# Minibinder mutations against a sigma factor 70 region 4 domain

The binder covered a mostly helical surface where a hydrophobic patch, bordered by glutamates, adjoined a helix carrying an exposed methionine and several basic side chains. This surface belonged to an alphaproteobacterial RNA polymerase sigma factor 70 region 4 type 2 domain-containing protein.

Target sequence: MGVALDPEEIDRNTAIDGAAAAEAVLTLRSVEEAMKTLSEDHRTILHLVCVEELSYAEAAEVLDVPKGTVMSRLARARLALAERLGIE

Starting binder, with 65 residues in three helices: SEEKQMSLFKILFIIMGDPKLDKMAEKYEENGGGLSEDEFDELEERREEIFEEAKKEFKEFLAQQ

Predicted complex (target, then binder):
Amino acid sequence: MGVALDPEEIDRNTAIDGAAAAEAVLTLRSVEEAMKTLSEDHRTILHLVCVEELSYAEAAEVLDVPKGTVMSRLARARLALAERLGIE
Amino acid sequence: SEEKQMSLFKILFIIMGDPKLDKMAEKYEENGGGLSEDEFDELEERREEIFEEAKKEFKEFLAQQ
Repeated sequence: MGVALDPEEIDRNTAIDGAAAAEAVLTLRSVEEAMKTLSEDHRTILHLVCVEELSYAEAAEVLDVPKGTVMSRLARARLALAERLGIE
Repeated sequence: SEEKQMSLFKILFIIMGDPKLDKMAEKYEENGGGLSEDEFDELEERREEIFEEAKKEFKEFLAQQ
């Protein structure tokens, strides 16, 4: 039994109604699992921009691509992740 | 860990916080890279606002634990 990130643990104190169930879909565990399903390019751009908080210009330098490529790649990575999480 | 949870919060906020960034990225690809420096500055400013919001919310989340 996992101590953290166990999906059954999300049910803790589950007297909460259906609105809470919708928020449970967006749990940190769900984001982590969805990240694993992305292409390496998408995962990499999310890490550079969101985790390391590089600017678009800084990320472009690291990746040796134009800033616009960073922005478009990030946008596609976000859409792919949102799709896996069931968000429109 | 706290760092991992913070990173996931930022990712979640960027996804949920401003889908209009996706529209601007589509315009960039459509125009062949035609975004102005002002448009890039606006995107950077918006991204920073989203991350500051995510960090604030995460700190409040930790304080409630």

Every structure and effect described here came from a model's predictions, not from measurement. Each variant was made from the running best, initially the starting binder, and compared with it.

## L12M

L12, in binder helix 1, rested against target V31. Methionine left the predicted binding about the same and was not kept. It touched target T27 instead, suggesting some latitude in where this hydrophobic side chain sat.

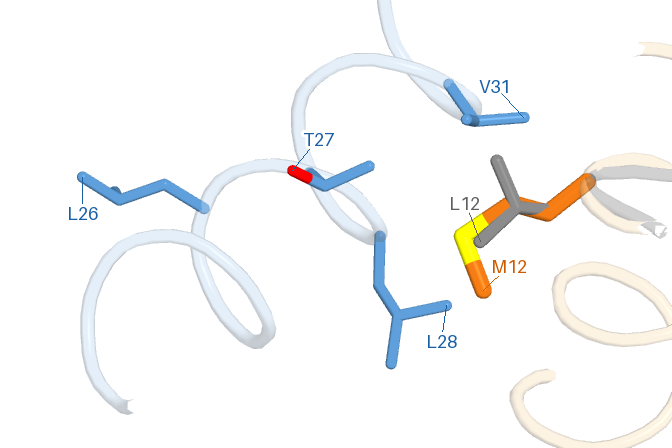
L12M, with the old side chain in gray, the new one in orange and target L26, T27, L28 and V31 in blue. These views use one predicted model apiece and draw its polar contacts as dashes; only those that persist from model to model count as bonds in the text.

## A25V

A25, in binder helix 2, touched target M71. By the model, the valine variant was about as likely to bind, so alanine stayed. Valine also reached target S72 and A75, but the extra contact apparently added little.

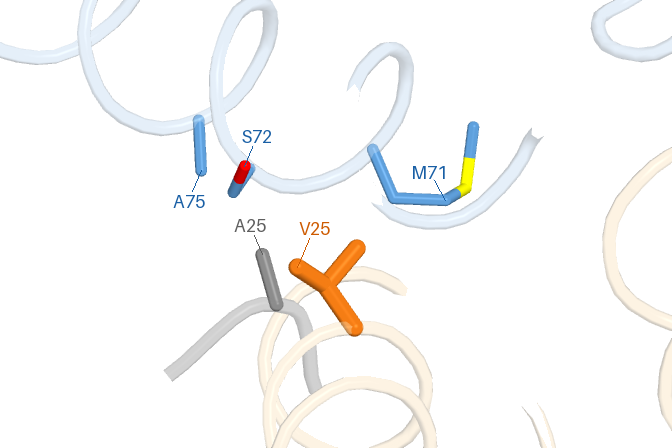
A25V beside target M71, S72 and A75.

## L35F/F40K

The binder's loop residue L35 and helix 3 residue F40 both lay against target M71, and F40 also met target K67. This variant was a far poorer predicted binder and was dropped. It could not be placed reliably on the target. Lysine may have been repelled by K67 while giving up aromatic packing, although crowding by the new phenylalanine was also possible.

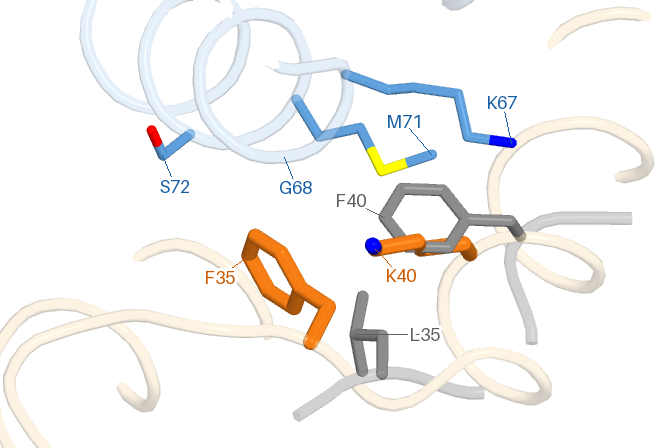
L35F/F40K near target K67, G68, M71 and S72.

## L12I/D22S

Binder L12 contacted target V31, while D22, in helix 2, formed a salt bridge with target R78 and touched target L79. The variant was neither a better nor a poorer predicted binder, and the running best stood. Isoleucine met target L26 and V31. Serine hydrogen-bonded to R78, perhaps making up for the salt bridge.

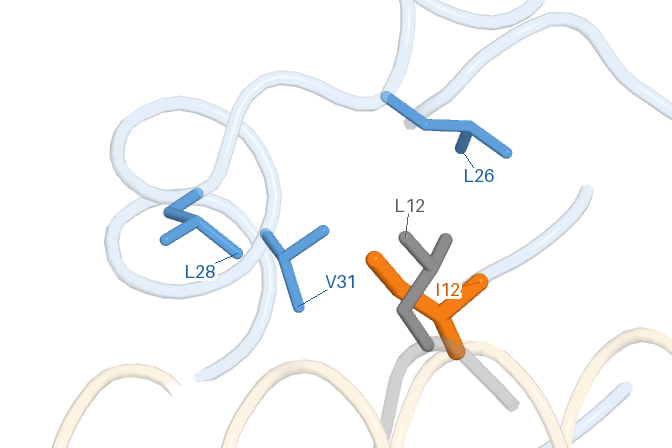
L12I among target L26, L28 and V31.

## D22A/L43I

Binder D22 paired with target R78, and L43, in helix 3, leaned on target M71. The model rated the double mutant less likely to bind, and it was discarded. There was no dependable bound structure to explain this. Alanine, unlike serine, offered no side-chain hydrogen bond to R78, but isoleucine's branching could also have contributed.

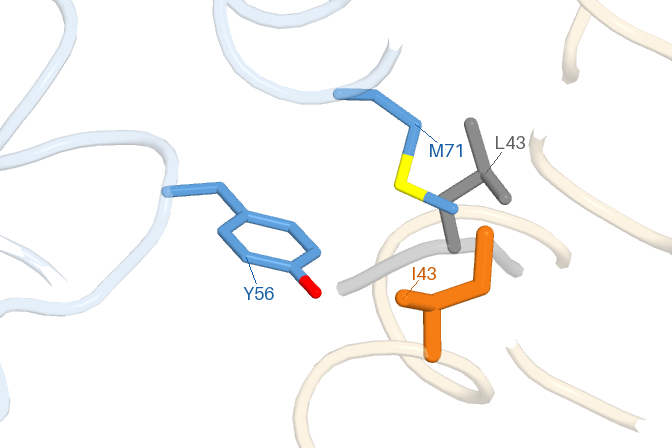
L43I with target Y56 and M71.

## E29L/L43V

E29, in binder helix 2, hydrogen-bonded to target S72 and formed a salt bridge with target R76, while binder L43 touched target M71. The predicted likelihood of binding hardly moved, and neither mutation was kept. Leucine still touched S72 without the polar bonds, and valine met target Y56 as well as M71. Those bonds seemed dispensable, unless the valine offset their loss.

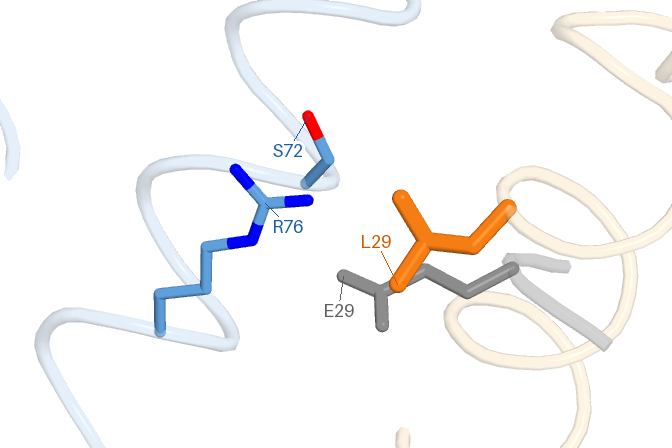
E29L facing target S72 and R76.

## L8A

L8, in binder helix 1, nestled among target L28, V31 and E32. Alanine gave a comparable predicted binder and was not adopted. Of those contacts it held only V31, so a large side chain appeared unnecessary here.

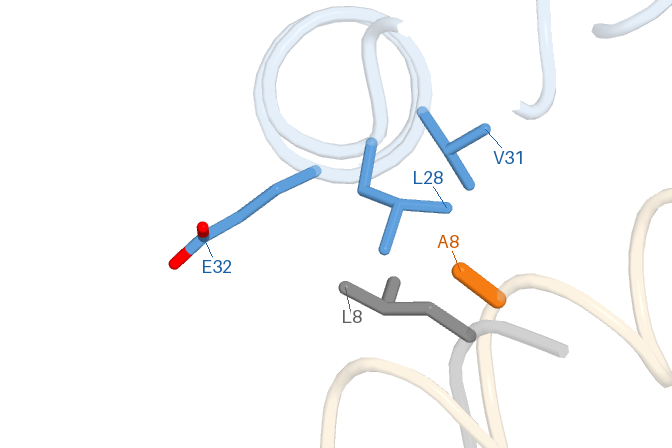
L8A next to target L28, V31 and E32.

## D18E/Y28W

The backbone of binder loop residue D18 hydrogen-bonded to target R78, and Y28, in helix 2, covered target G68 and M71. Together the mutations made a better predicted binder, which became the running best. Both new residues kept the same partners. Tryptophan's broader ring may have covered the surface around the glycine more fully, but neither mutation was tested alone.

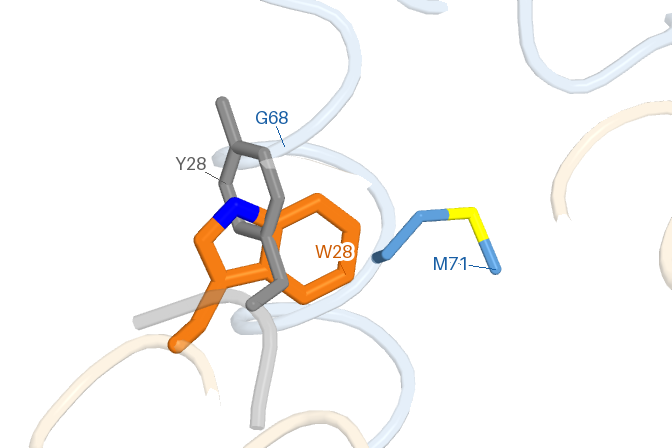
Y28W at target G68 and M71, with the old binder laid onto the new pose.

## K10E

K10, in binder helix 1, formed a salt bridge with target E53 and a hydrogen bond to the backbone of target C50. With glutamate, the design was far less likely to bind, by the model, so lysine remained. No trustworthy placement emerged. The charge reversal probably set two acids against each other while removing a hydrogen-bond donor.

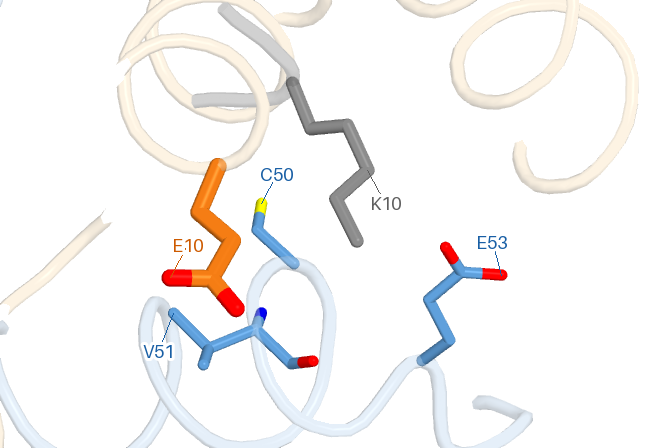
K10E laid onto the earlier design's pose, near target C50, V51 and E53.

## R47M/Q65K

R47, in binder helix 3, lay along target S55 and Y56, whereas the binder's terminal Q65 had no consistent partner. A poorer predicted binder resulted and was set aside. The binder shifted, with methionine only grazing target Y56 and lysine brushing target E8. Losing arginine's reach and polar tip seemed the likelier cause, though the effects were not separated.

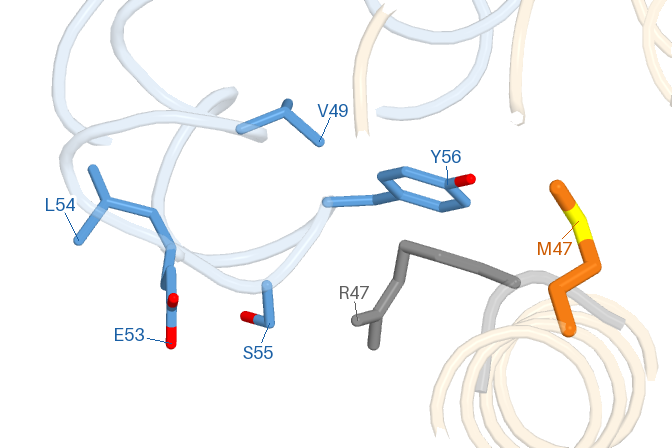
R47M beside target V49, E53, L54, S55 and Y56.

## F9L/E44L

F9, in binder helix 1, touched target L28. E44, in helix 3, lay against target S55 and Y56 and hydrogen-bonded to the target backbone at Y56 and A57. Binding became far less likely in the model, and the pair was rejected. The bound arrangement was uncertain. Leucine's inability to accept those hydrogen bonds was a plausible cause, but F9L may have shared the blame.

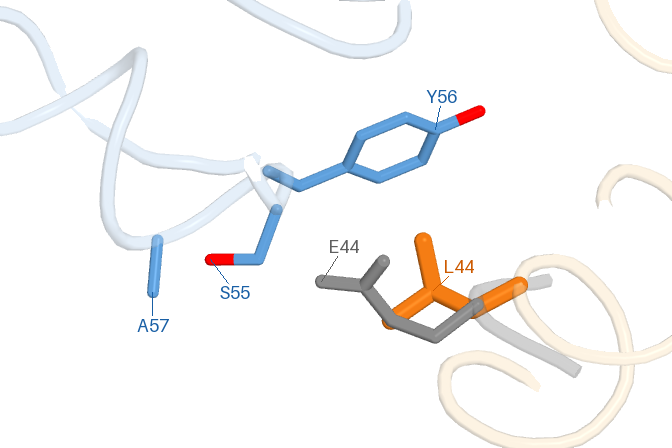
E44L near target S55, Y56 and A57.

## E18F

Binder loop residue E18 hydrogen-bonded to target R78 through its backbone. Phenylalanine made a far better predicted binder and was carried forward. The ring only skimmed target Y56 and R78, while binder I14 gained a backbone hydrogen bond to R78 and binder K10 bonded to the backbone of target V51. Such light ring contact did not explain the size of the gain; the loop may have settled differently.

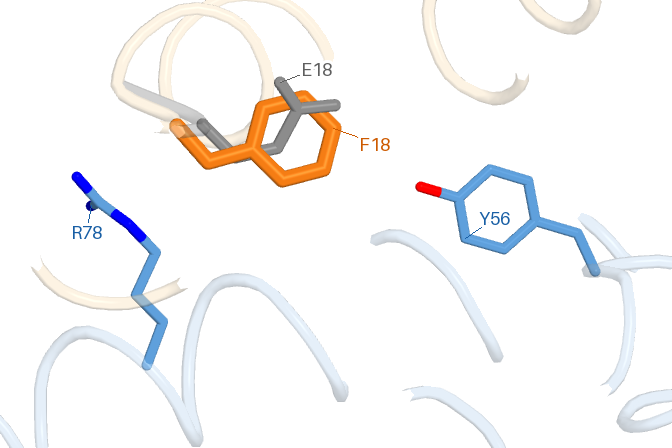
E18F by target Y56 and R78, with the old binder laid onto the new pose.

## I15V/F40Y

I15, in binder helix 1, met target L81 and A82 and bonded through its backbone to target R78. Binder F40 covered target K67, G68 and M71. The variant was more likely to bind, by the model, and took over as the running best. Valine preserved isoleucine's contacts, while tyrosine left M71 and hydrogen-bonded to the G68 backbone. That bond may have helped, though neither mutation was isolated.

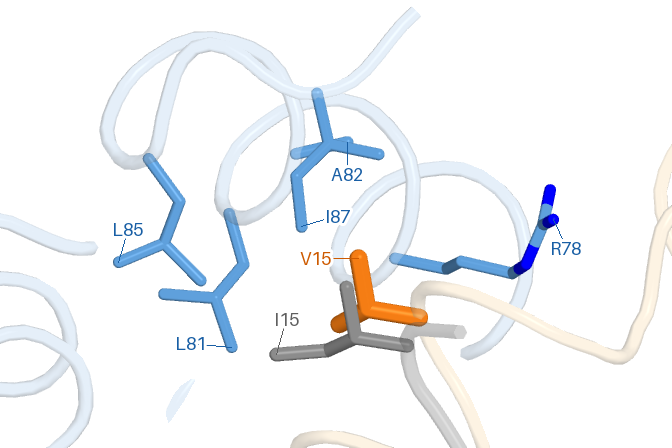
I15V among target R78, L81, A82, L85 and I87.

## E44D

Binder E44 touched target S55 and Y56 and bonded to the Y56 backbone. Shortening it gave a poorer predicted binder, so glutamate was retained. Aspartate still touched Y56 but lost S55 and the hydrogen bond. Charge alone apparently could not replace reach to the backbone, a reading consistent with F9L/E44L.

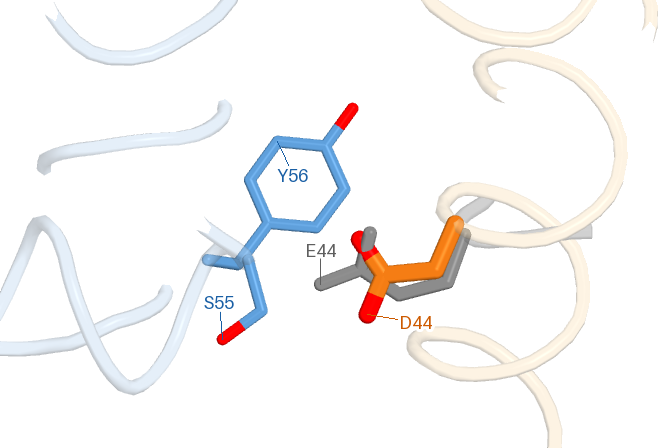
E44D against target S55 and Y56.

## L12Y/E29D

Binder L12 sat on target V31, and binder E29 paired with target R76. The model found this variant far less likely to bind, and it went no further. Tyrosine touched target T27 and V31 and aspartate kept the salt bridge, but binder I14 lost its backbone bond to target R78. These changes hardly explained so large a drop. A bulky, polar ring may have fitted poorly where methionine and isoleucine had been tolerated, though E29D could not be excluded.

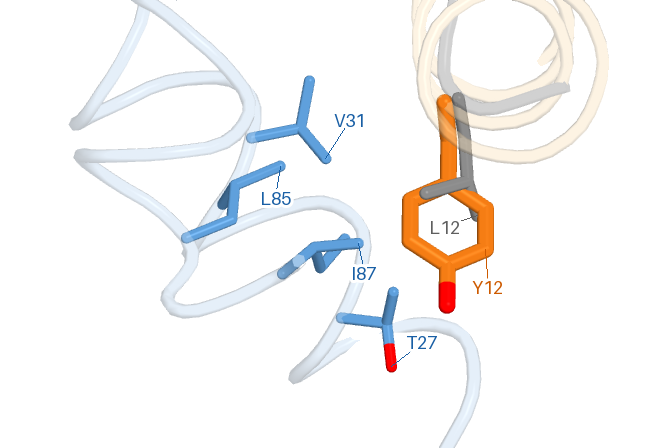
L12Y with target T27, V31, L85 and I87.

## P19D

P19, at the start of binder helix 2, made glancing contact with target R78. The aspartate variant was about equally likely to bind, by the model, and proline stayed. Aspartate formed a salt bridge with R78, perhaps a redundant one because binder D22 already supplied a counter-charge.

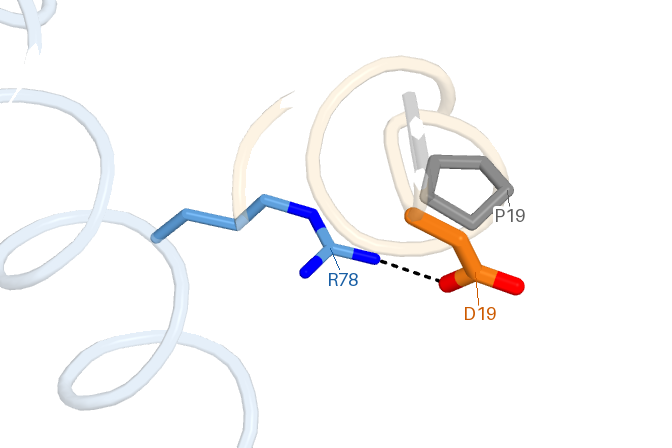
P19D beside target R78.

## I15V/D18F/Y28W/F40Y

The best design overall carried these four mutations. It was a far better predicted binder than the starting design, and its interface was modelled with confidence.

Final sequence: SEEKQMSLFKILFIVMGFPKLDKMAEKWEENGGGLSEDEYDELEERREEIFEEAKKEFKEFLAQQ

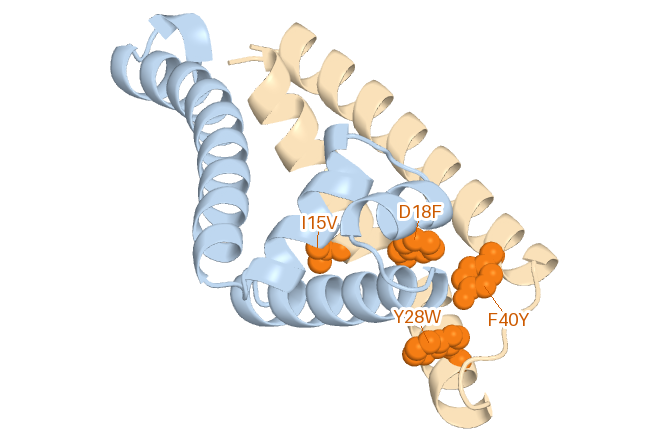
The final complex, with the target in pale blue, the binder in pale orange and side chains that differ from the start as orange spheres.

## What the predictions favored

The predictions favored a binder whose helix 1 laid hydrophobic residues, including I11, L12, I14 and V15, across target V31, M35, C50 and L81. The clearest polar preferences were lysine at binder position 10, opposite target E53, and glutamate at 44, long enough to reach the backbone of target Y56. Arginine at 47 probably mattered too. Phenylalanine was strongly favored at binder position 18. Tryptophan at 28 and tyrosine at 40, both over target G68, were supported only as members of pairs.

The changes to avoid were an acid at binder position 10 and a shorter acid at 44. Paired mutations also cast suspicion on tyrosine at 12, alanine at 22, lysine at 40, leucine at 44 and methionine at 47. Extra packing at 25 and another salt bridge at 19 brought no predicted benefit.